# An antibody Fv against a Methylobacterium CPCC domain protein

The target is a cysteine-rich CPCC domain-containing protein from Methylobacterium.

Target sequence: MGQNRTSTEGASRKVTFLGRGLGLRSPTKLTLLVCPLCSQRNGDRMAEKGVCEWCAYEPAERDEEPFGTER

Starting Fv, numbered sequentially along its heavy (H:) and light (L:) chains: VH: QVQLVQSGAEVKKPGASVKVSCKGSGYTFTKQFMHWVRQAPGQRLEWIGEILPKSGKPYYNQKFKGRVTLTVDISASTAYMELSSLRSEDTAVYYCARYSSGHGTYIGLDVWGQGTLVTVSS VL: DVVMTQSPLSLPVTPGEPASISCRSSQSLVDEYGSYYFNWYLQKPGQSPQLLIYGVSNRFSGVPDRFSGSGSGTDFTLKISRVEAEDVGVYYCMQGNKDPDTFGQGTKVEIK

Co-folded model of the target and the binder:
């Protein structure tokens, strides 16, 4: 007898930056998962700091939009 | 050729501050993190922190309890590490080192400065 | 902090013989995507550290093929297949998977 996975949403929501990249936004931080500039999957070391580990890009908060926003 | 050239040795008294410079050349200074690492006599290497030169945004090892300040001067391609409230235990060689990567692939600290000896003595 | 523990701390070797250095981390170092931010550095006498091996097993540019790295999880090894006189110095392992970056104690390799 297995149980279905309990889905628990954190305080985070998916975001993009002018239709590019991928982040998780919470009230206190951005976790940058995919860099909107170089398109690379971000390293875990810098993801919680909201900066791309590879090209050092930091997305502008004003460019941030809900995931799935039509452009 | 990529080089990191640091400022010269310093002798300081306890309670003073020291500011070590690290000038980078042969690469695009703003596109790569700069790290700072120290090595006290007979001790292991110890990570101090890193700075993103483009924004000037620093990240610190909490061990230094707010005594360290990392800054950059982009126009001079130079990073700085300032350590305040010096103690005899801060006697060490201080290194800057460039963080390197390739196409989303980790590499690490591939180029190091020559080191700066800071001696703290009464 | 992740504690990196090297063994041995002192390694006298005869030129031409193999050498092996162990490094153990206090936590598993793999990230969500299977990547290790684990490196070996060599500090030759009077010099700054230099990168030898990155990402567990990749030789950095210019590093001779007598150097090899391996390991996973918490256990990592650097091997030198035939030690040469220029290989003397202190070898450090380092992890960058967990904040803050941490180094091992160092293994001093010297010619006996």
């Amino acid at each position: 007898m297995g149980q279905n996975r309990t889905s628990t949403e954190g305080a985070s929501r998916k975001v993009t930056f002018l239709g590019r990249g991928l982040g998780l936004r919470s009230p206190t931080k951005l976790t940058l998962l995919v860099c909107p500039l170089c398109s690379q999957r971000n390293g875990d070391r810098m993801a919680e700091k909201g900066v791309c580990e590879w090209c050092a890009y930091e997305p502008a908060e004003r460019d941030e939009e809900p995931f799935g926003t039509e452009r | 050729q990529v080089q990191l050239v640091q400022s010269g040795a310093e002798v300081k008294k306890p309670g003073a501050s020291v500011k070590v410079s690290c000038k980078g050349s042969g690469y695009t200074f703003t596109k790569q993190f700069m790290h700072w690492v120290r090595q006290a006599p007979g001790q292991r290497l110890e990570w101090i922190g890193e700075i993103l030169p483009k924004s000037g945004k620093p990240y610190y090892n909490q061990k230094f309890k707010g005594r360290v300040t990392l800054t950059v001067d982009i126009s001079a391609s130079t990073a700085y590490m300032e350590l305040s409230s010096l103690r005899s235990e801060d006697t060490a060689v201080y290194y800057c080192a460039r963080y390197s990567s390739g196409h989303g692939t980790y590499i690490g600290l591939d180029v190091w400065g020559q080191g700066t000896l800071v001696t703290v003595s009464s | 902090d992740v504690v990196m523990t090297q063994s041995p701390l002192s390694l006298p070797v005869t030129p031409g013989e193999p050498a092996s250095i162990s490094c153990r981390s206090s936590q598993s170092l793999v990230d969500e995507y299977g990547s290790y931010y684990f490196n070996w550095y060599l500090q030759k006498p009077g010099q700054s550290p230099q990168l030898l091996i990155y990402g567990v097993s990749n030789r950095f540019s210019g590093v001779p093929d007598r150097f090899s790295g391996s390991g996973s999880g918490t256990d990592f090894t650097l091997k030198i297949s035939r030690v040469e006189a220029e290989d003397v110095g202190v070898y450090y392992c380092m992890q960058g998977n967990k904040d803050p970056d941490t180094f091992g104690q160092g293994t001093k390799v010297e010619i006996k």

All structures and outcomes here come from computed predictions of the interface, not from measurements.

## Aromatic side chains facing target Arg41, Glu53 and Trp54

Let's talk about L:Y33F, which is predicted to hurt binding. In the starting design, our first parent sequence, L:Tyr33 of CDR-L1 rests against target Arg41. Phenylalanine lacks only the hydroxyl, yet the mutant cannot be placed reliably, suggesting that a polar group is useful here.

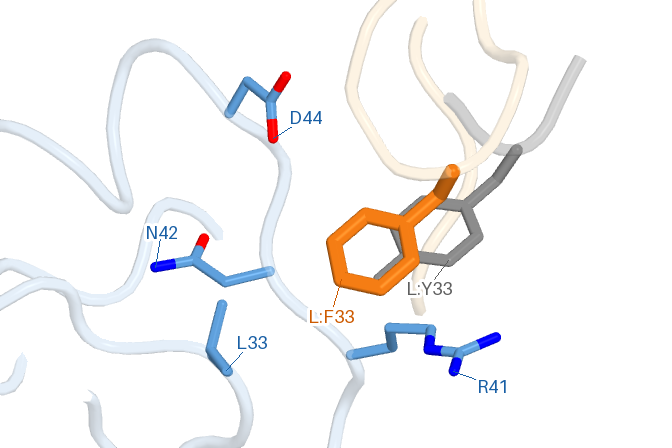
L:Y33F is shown with the old side chain in gray, the new one in orange, and target Leu33, Arg41, Asn42 and Asp44 in blue. In every panel, a dashed line is a polar contact in that particular model; the description keeps to bonds found in a majority of the models.

According to the prediction, the H:S55T plus H:Y106V mutant binds far worse than the parent sequence. H:Ser55 in CDR-H2 only grazes target Glu58, while H:Tyr106 in CDR-H3 lies against target Trp54. Valine may be too short to cover that indole, but the pose is uncertain and either mutation could be responsible.

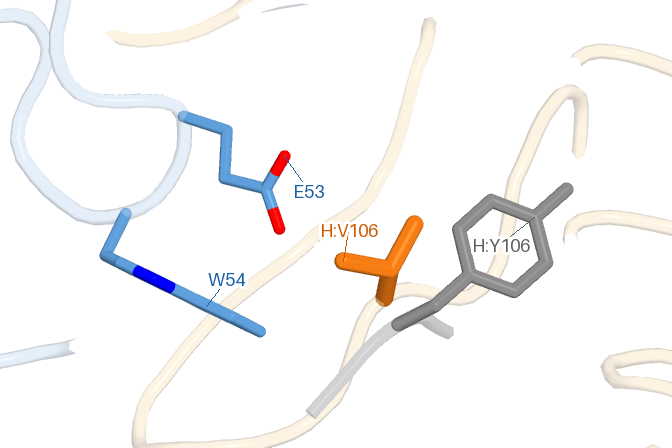
H:Y106V is shown beside target Glu53 and Trp54.

In the model, H:Y99E with H:H103P renders the binder far less sticky. The parent's H:Tyr99 hydrogen-bonds to and packs against target Glu53, and H:His103 hardly reaches target Gln40. No dependable pose emerges for the mutant. Glutamate could repel Glu53, and proline could distort CDR-H3.

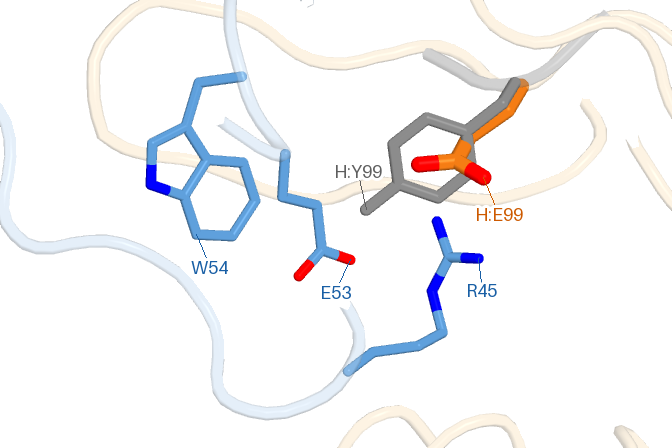
H:Y99E is laid onto the parent's pose, with target Arg45, Glu53 and Trp54.

The prediction is that H:Y106W makes the binder worse at holding the target. Tyrosine's packing against target Trp54 gives way to an uncertain pose. Being aromatic is apparently not enough, and the larger ring may fit poorly.

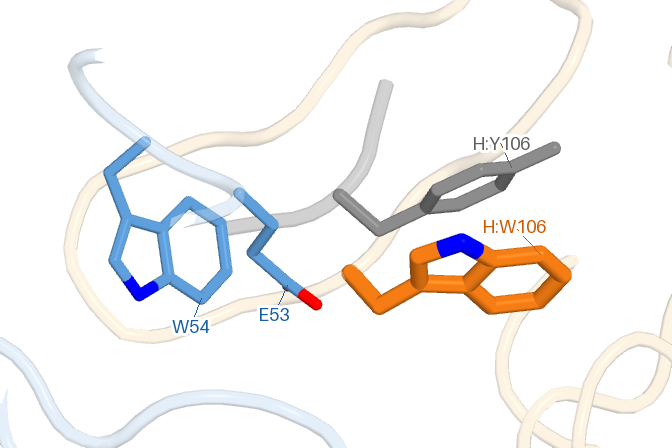
H:Y106W appears with target Glu53 and Trp54.

## CDR-L1 along target Arg41 to Asp44

Predicted binding strength for L:D31L is far lower than for the parent sequence. L:Asp31 packs against target Asp44, so removing one of two neighboring negative charges might look attractive. The mutant has no trustworthy pose, however. I suspect this polar loop accommodates a short, polar side chain more readily than a greasy one.

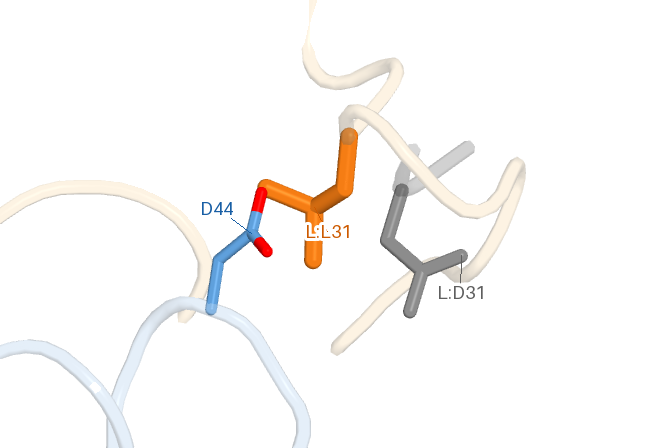
L:D31L is drawn next to target Asp44.

As for L:Y33N, predicted binding improves greatly, and this mutant becomes the parent sequence. Asparagine keeps the packing against target Arg41. Nearby, L:Asp31 gains contact with target Gly43 and a hydrogen bond to the Asp44 backbone, while H:Glu50 gains a salt bridge to target Lys49. A smaller, still polar residue may let the loop seat better, which would fit the poor showing of phenylalanine.

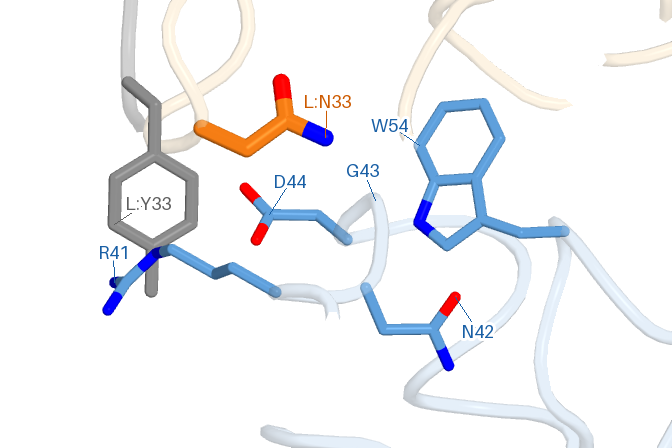
L:Y33N is shown among target Arg41, Asn42, Gly43, Asp44 and Trp54.

## CDR-L3 and CDR-H3 near target Arg45 and Gln40

Consider L:K98Q, which leaves predicted binding about the same. Lysine and glutamine both merely brush target Arg45, so the charge at this CDR-L3 position seems to matter little. H:Tyr99 loses its packing against target Glu53 without evident cost. The parent sequence stays.

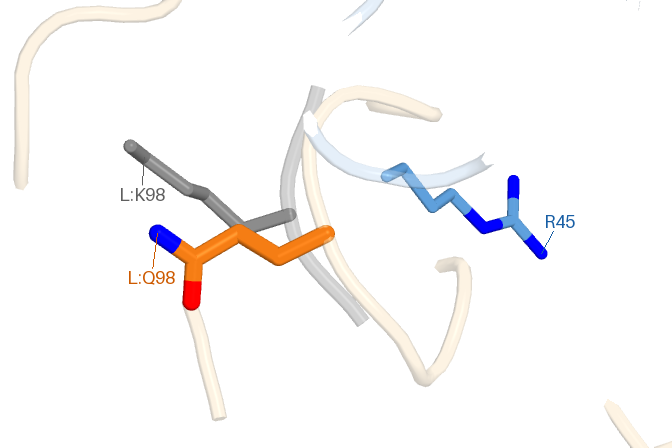
L:K98Q appears beside target Arg45.

According to the prediction, the H:H103Y mutant binds much as the parent sequence does, and it is not kept. Histidine and tyrosine each make only glancing contact with target Gln40, so the larger ring presumably finds little to grip.

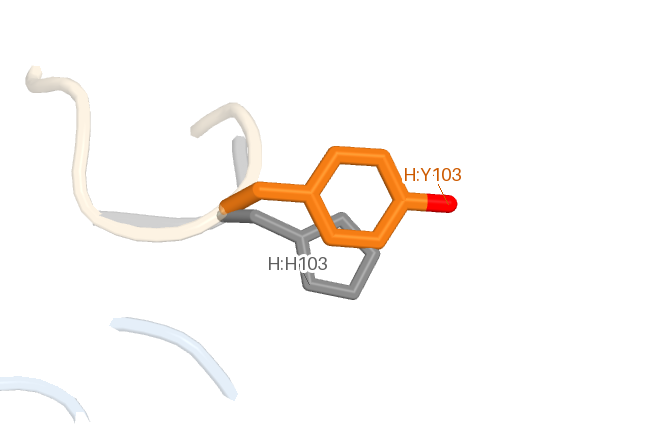
H:H103Y is shown with no target residue close enough to draw.

## Around target Asp44 and Met46

In the model, H:F33W with L:D31Y renders the binder less sticky. In CDR-H1, tryptophan covers target Met46 and Val51 as phenylalanine does. L:Tyr31 extends the aspartate's contacts, packing and hydrogen-bonding along the target backbone from Asn42 to Asp44, and L:Lys98 gains a salt bridge to Asp44. The like-charge contact of L:Glu32 with Asp44 also disappears.

Against these gains, H:Tyr99 stops packing against target Glu53 and H:Ser101 loses its hydrogen bond to the target Trp54 backbone. Two bulkier residues may displace CDR-H3, though neither can be blamed alone.

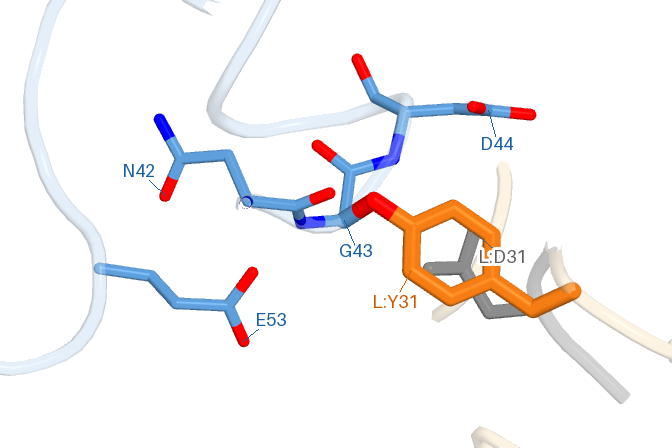
L:D31Y is drawn with target Asn42, Gly43, Asp44 and Glu53.

L:E32S together with L:K98Q is predicted to make the binder better at holding the target, and both enter the parent sequence. L:Glu32 forms a salt bridge with target Arg41 but sits close to the negative Asp44. Serine gives up that bridge and hydrogen-bonds to Asp44 through both backbone and side chain. L:Gln98, like the lysine, scarcely meets target Arg45. Because L:K98Q alone is neutral in the same parent, the serine probably supplies the gain.

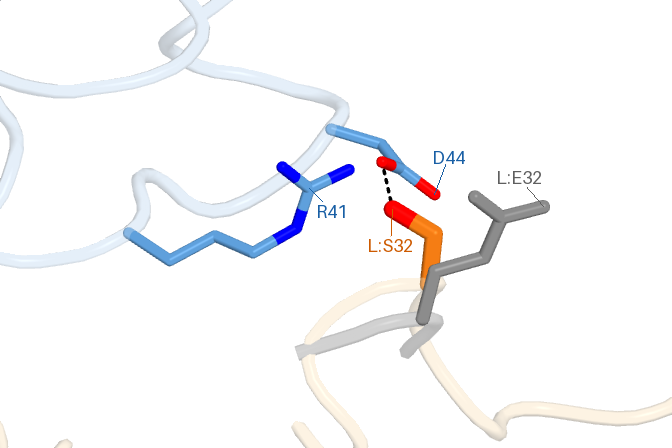
L:E32S is shown with target Arg41 and Asp44.

Computed binding strength for L:S32K is lower than for the parent sequence. Lysine keeps the backbone hydrogen bond to target Asp44, but trades serine's side-chain bond for simple packing. No salt bridge appears, so a well-placed hydroxyl seems worth more here than an opposite charge on a long, flexible arm.

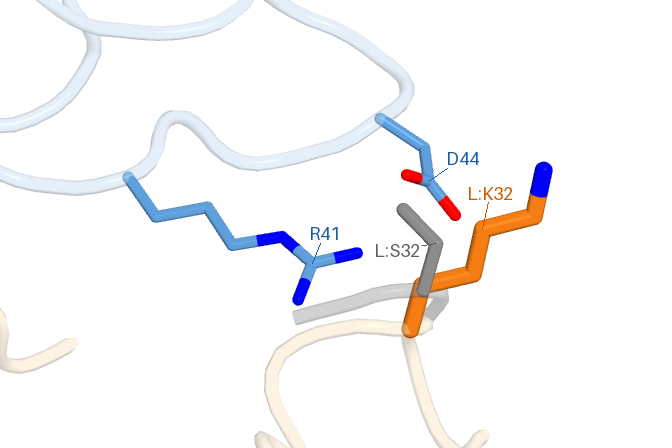
L:S32K appears with target Arg41 and Asp44.

## The charged residues from target Arg41 to Glu58

With H:K57R and H:Y59E, both in CDR-H2, predicted binding suffers. Where H:Lys57 hardly reaches target Glu58, arginine makes a salt bridge and also hydrogen-bonds to the target Lys49 backbone. H:Glu59 lies against Lys49 as the tyrosine does, but H:Glu50 loses its bridge to target Arg45. That loss, or the missing aromatic surface, may outweigh the new bonds.

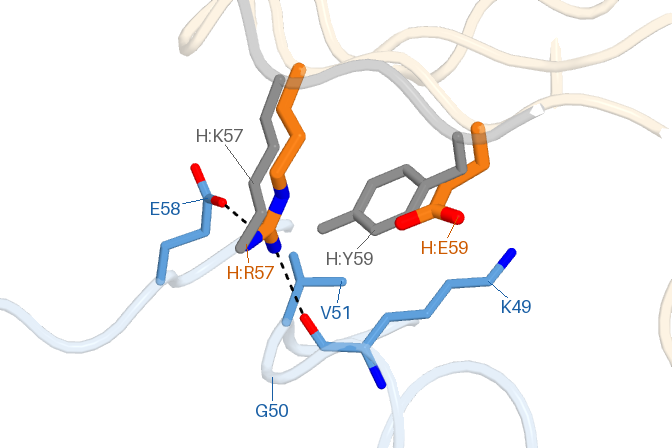
H:K57R and H:Y59E are shown with target Lys49, Gly50, Val51 and Glu58.

Now take H:K57H with H:Y99K, which hardly changes predicted binding and is not carried forward. H:His57 remains as marginal to target Glu58 as the lysine. H:Lys99 replaces tyrosine's hydrogen bond and packing at target Glu53 with a salt bridge. This may offset two losses, the H:Glu50 bridge to target Arg45 and the L:Tyr37 hydrogen bond to Glu53.

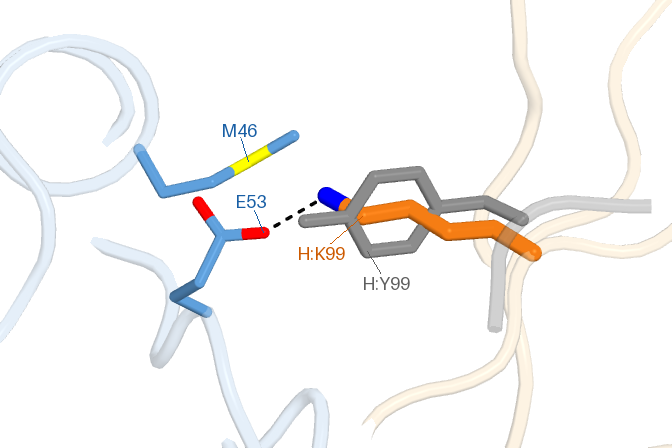
H:Y99K is drawn beside target Met46 and Glu53.

According to the prediction, the L:D31R plus L:N33D mutant binds far worse than the parent sequence, although both charges look complementary to the target. L:Arg31 still touches target Asp44, but lacks aspartate's hydrogen bond to its backbone and the contact with Gly43. L:Asn33 packs against target Arg41 and bonds to the Asn42 backbone, whereas L:Asp33 holds no stable contact. L:Gly96 and L:Asp99 also lose contacts with target Arg45. Shape and hydrogen bonding appear to outrank charge matching here.

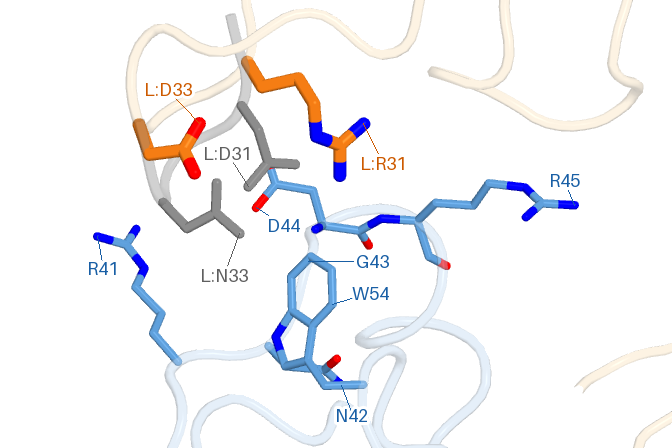
L:D31R and L:N33D appear with target Arg41 through Arg45 and Trp54.

In the model, H:E50Q with L:N97L renders the binder stickier, and both mutations are kept. H:Glu50 in CDR-H2 forms salt bridges with target Arg45 and Lys49; glutamine instead hydrogen-bonds to Lys49 and packs against Met46 on the same helix. In CDR-L3, L:Leu97 only skims Arg45, as the asparagine does.

Elsewhere, H:Phe33 gains contact with target Glu53, H:Pro53 meets target Ala56, and L:Asn33 hydrogen-bonds to target Arg41, while L:Asp31 and L:Asp99 shed some contacts. A neutral amide may sit more comfortably beside methionine, but neither mutation is tested alone.

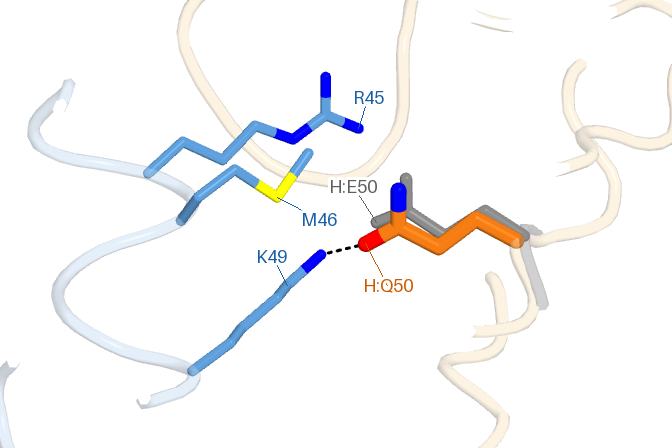
H:E50Q is shown with target Arg45, Met46 and Lys49.

## The whole interface

The best design of the series carries H:E50Q, L:E32S, L:Y33N, L:N97L and L:K98Q. It is predicted to bind far better than the start, with a confidently modelled interface.

Final sequence: VH: QVQLVQSGAEVKKPGASVKVSCKGSGYTFTKQFMHWVRQAPGQRLEWIGQILPKSGKPYYNQKFKGRVTLTVDISASTAYMELSSLRSEDTAVYYCARYSSGHGTYIGLDVWGQGTLVTVSS VL: DVVMTQSPLSLPVTPGEPASISCRSSQSLVDSNGSYYFNWYLQKPGQSPQLLIYGVSNRFSGVPDRFSGSGSGTDFTLKISRVEAEDVGVYYCMQGLQDPDTFGQGTKVEIK

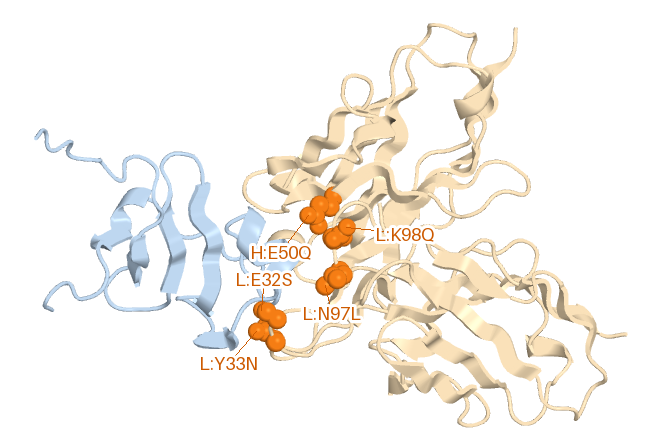
The final complex is shown with the target in pale blue, the binder in pale orange, and side chains that differ from the start as orange spheres.

The predictions favor compact, polar CDR-L1 residues against target Arg41 to Asp44: L:Asp31 despite its charge, L:Ser32 for hydrogen bonds to Asp44, and L:Asn33 for Arg41 and the Asn42 backbone. On the target helix, L:Asp99 pairs with Arg45 and Lys49 and L:Asp101 with Arg45, while the neutral H:Gln50, favored in company with L:Leu97, meets Met46 and Lys49.

Heavy-chain aromatics supply much of the modelled packing, with H:Phe33 over target Met46, Val51, Glu53 and Ala56, and H:Tyr59 against target Lys49. Target Glu53 takes hydrogen bonds from L:Tyr37 and H:Tyr99, where lysine also seems tolerable, and H:Ser101 holds target Trp54. H:Tyr106 is best left alone, whereas L:Gln98 and H:His103 appear to allow some latitude.

The predictions argue against bulky or hydrophobic replacements at light-chain positions 31 to 33 and, less certainly, against an acid facing target Glu53 or a proline in place of H:His103. They also discourage choosing a side chain merely because its charge opposes that of a target neighbor.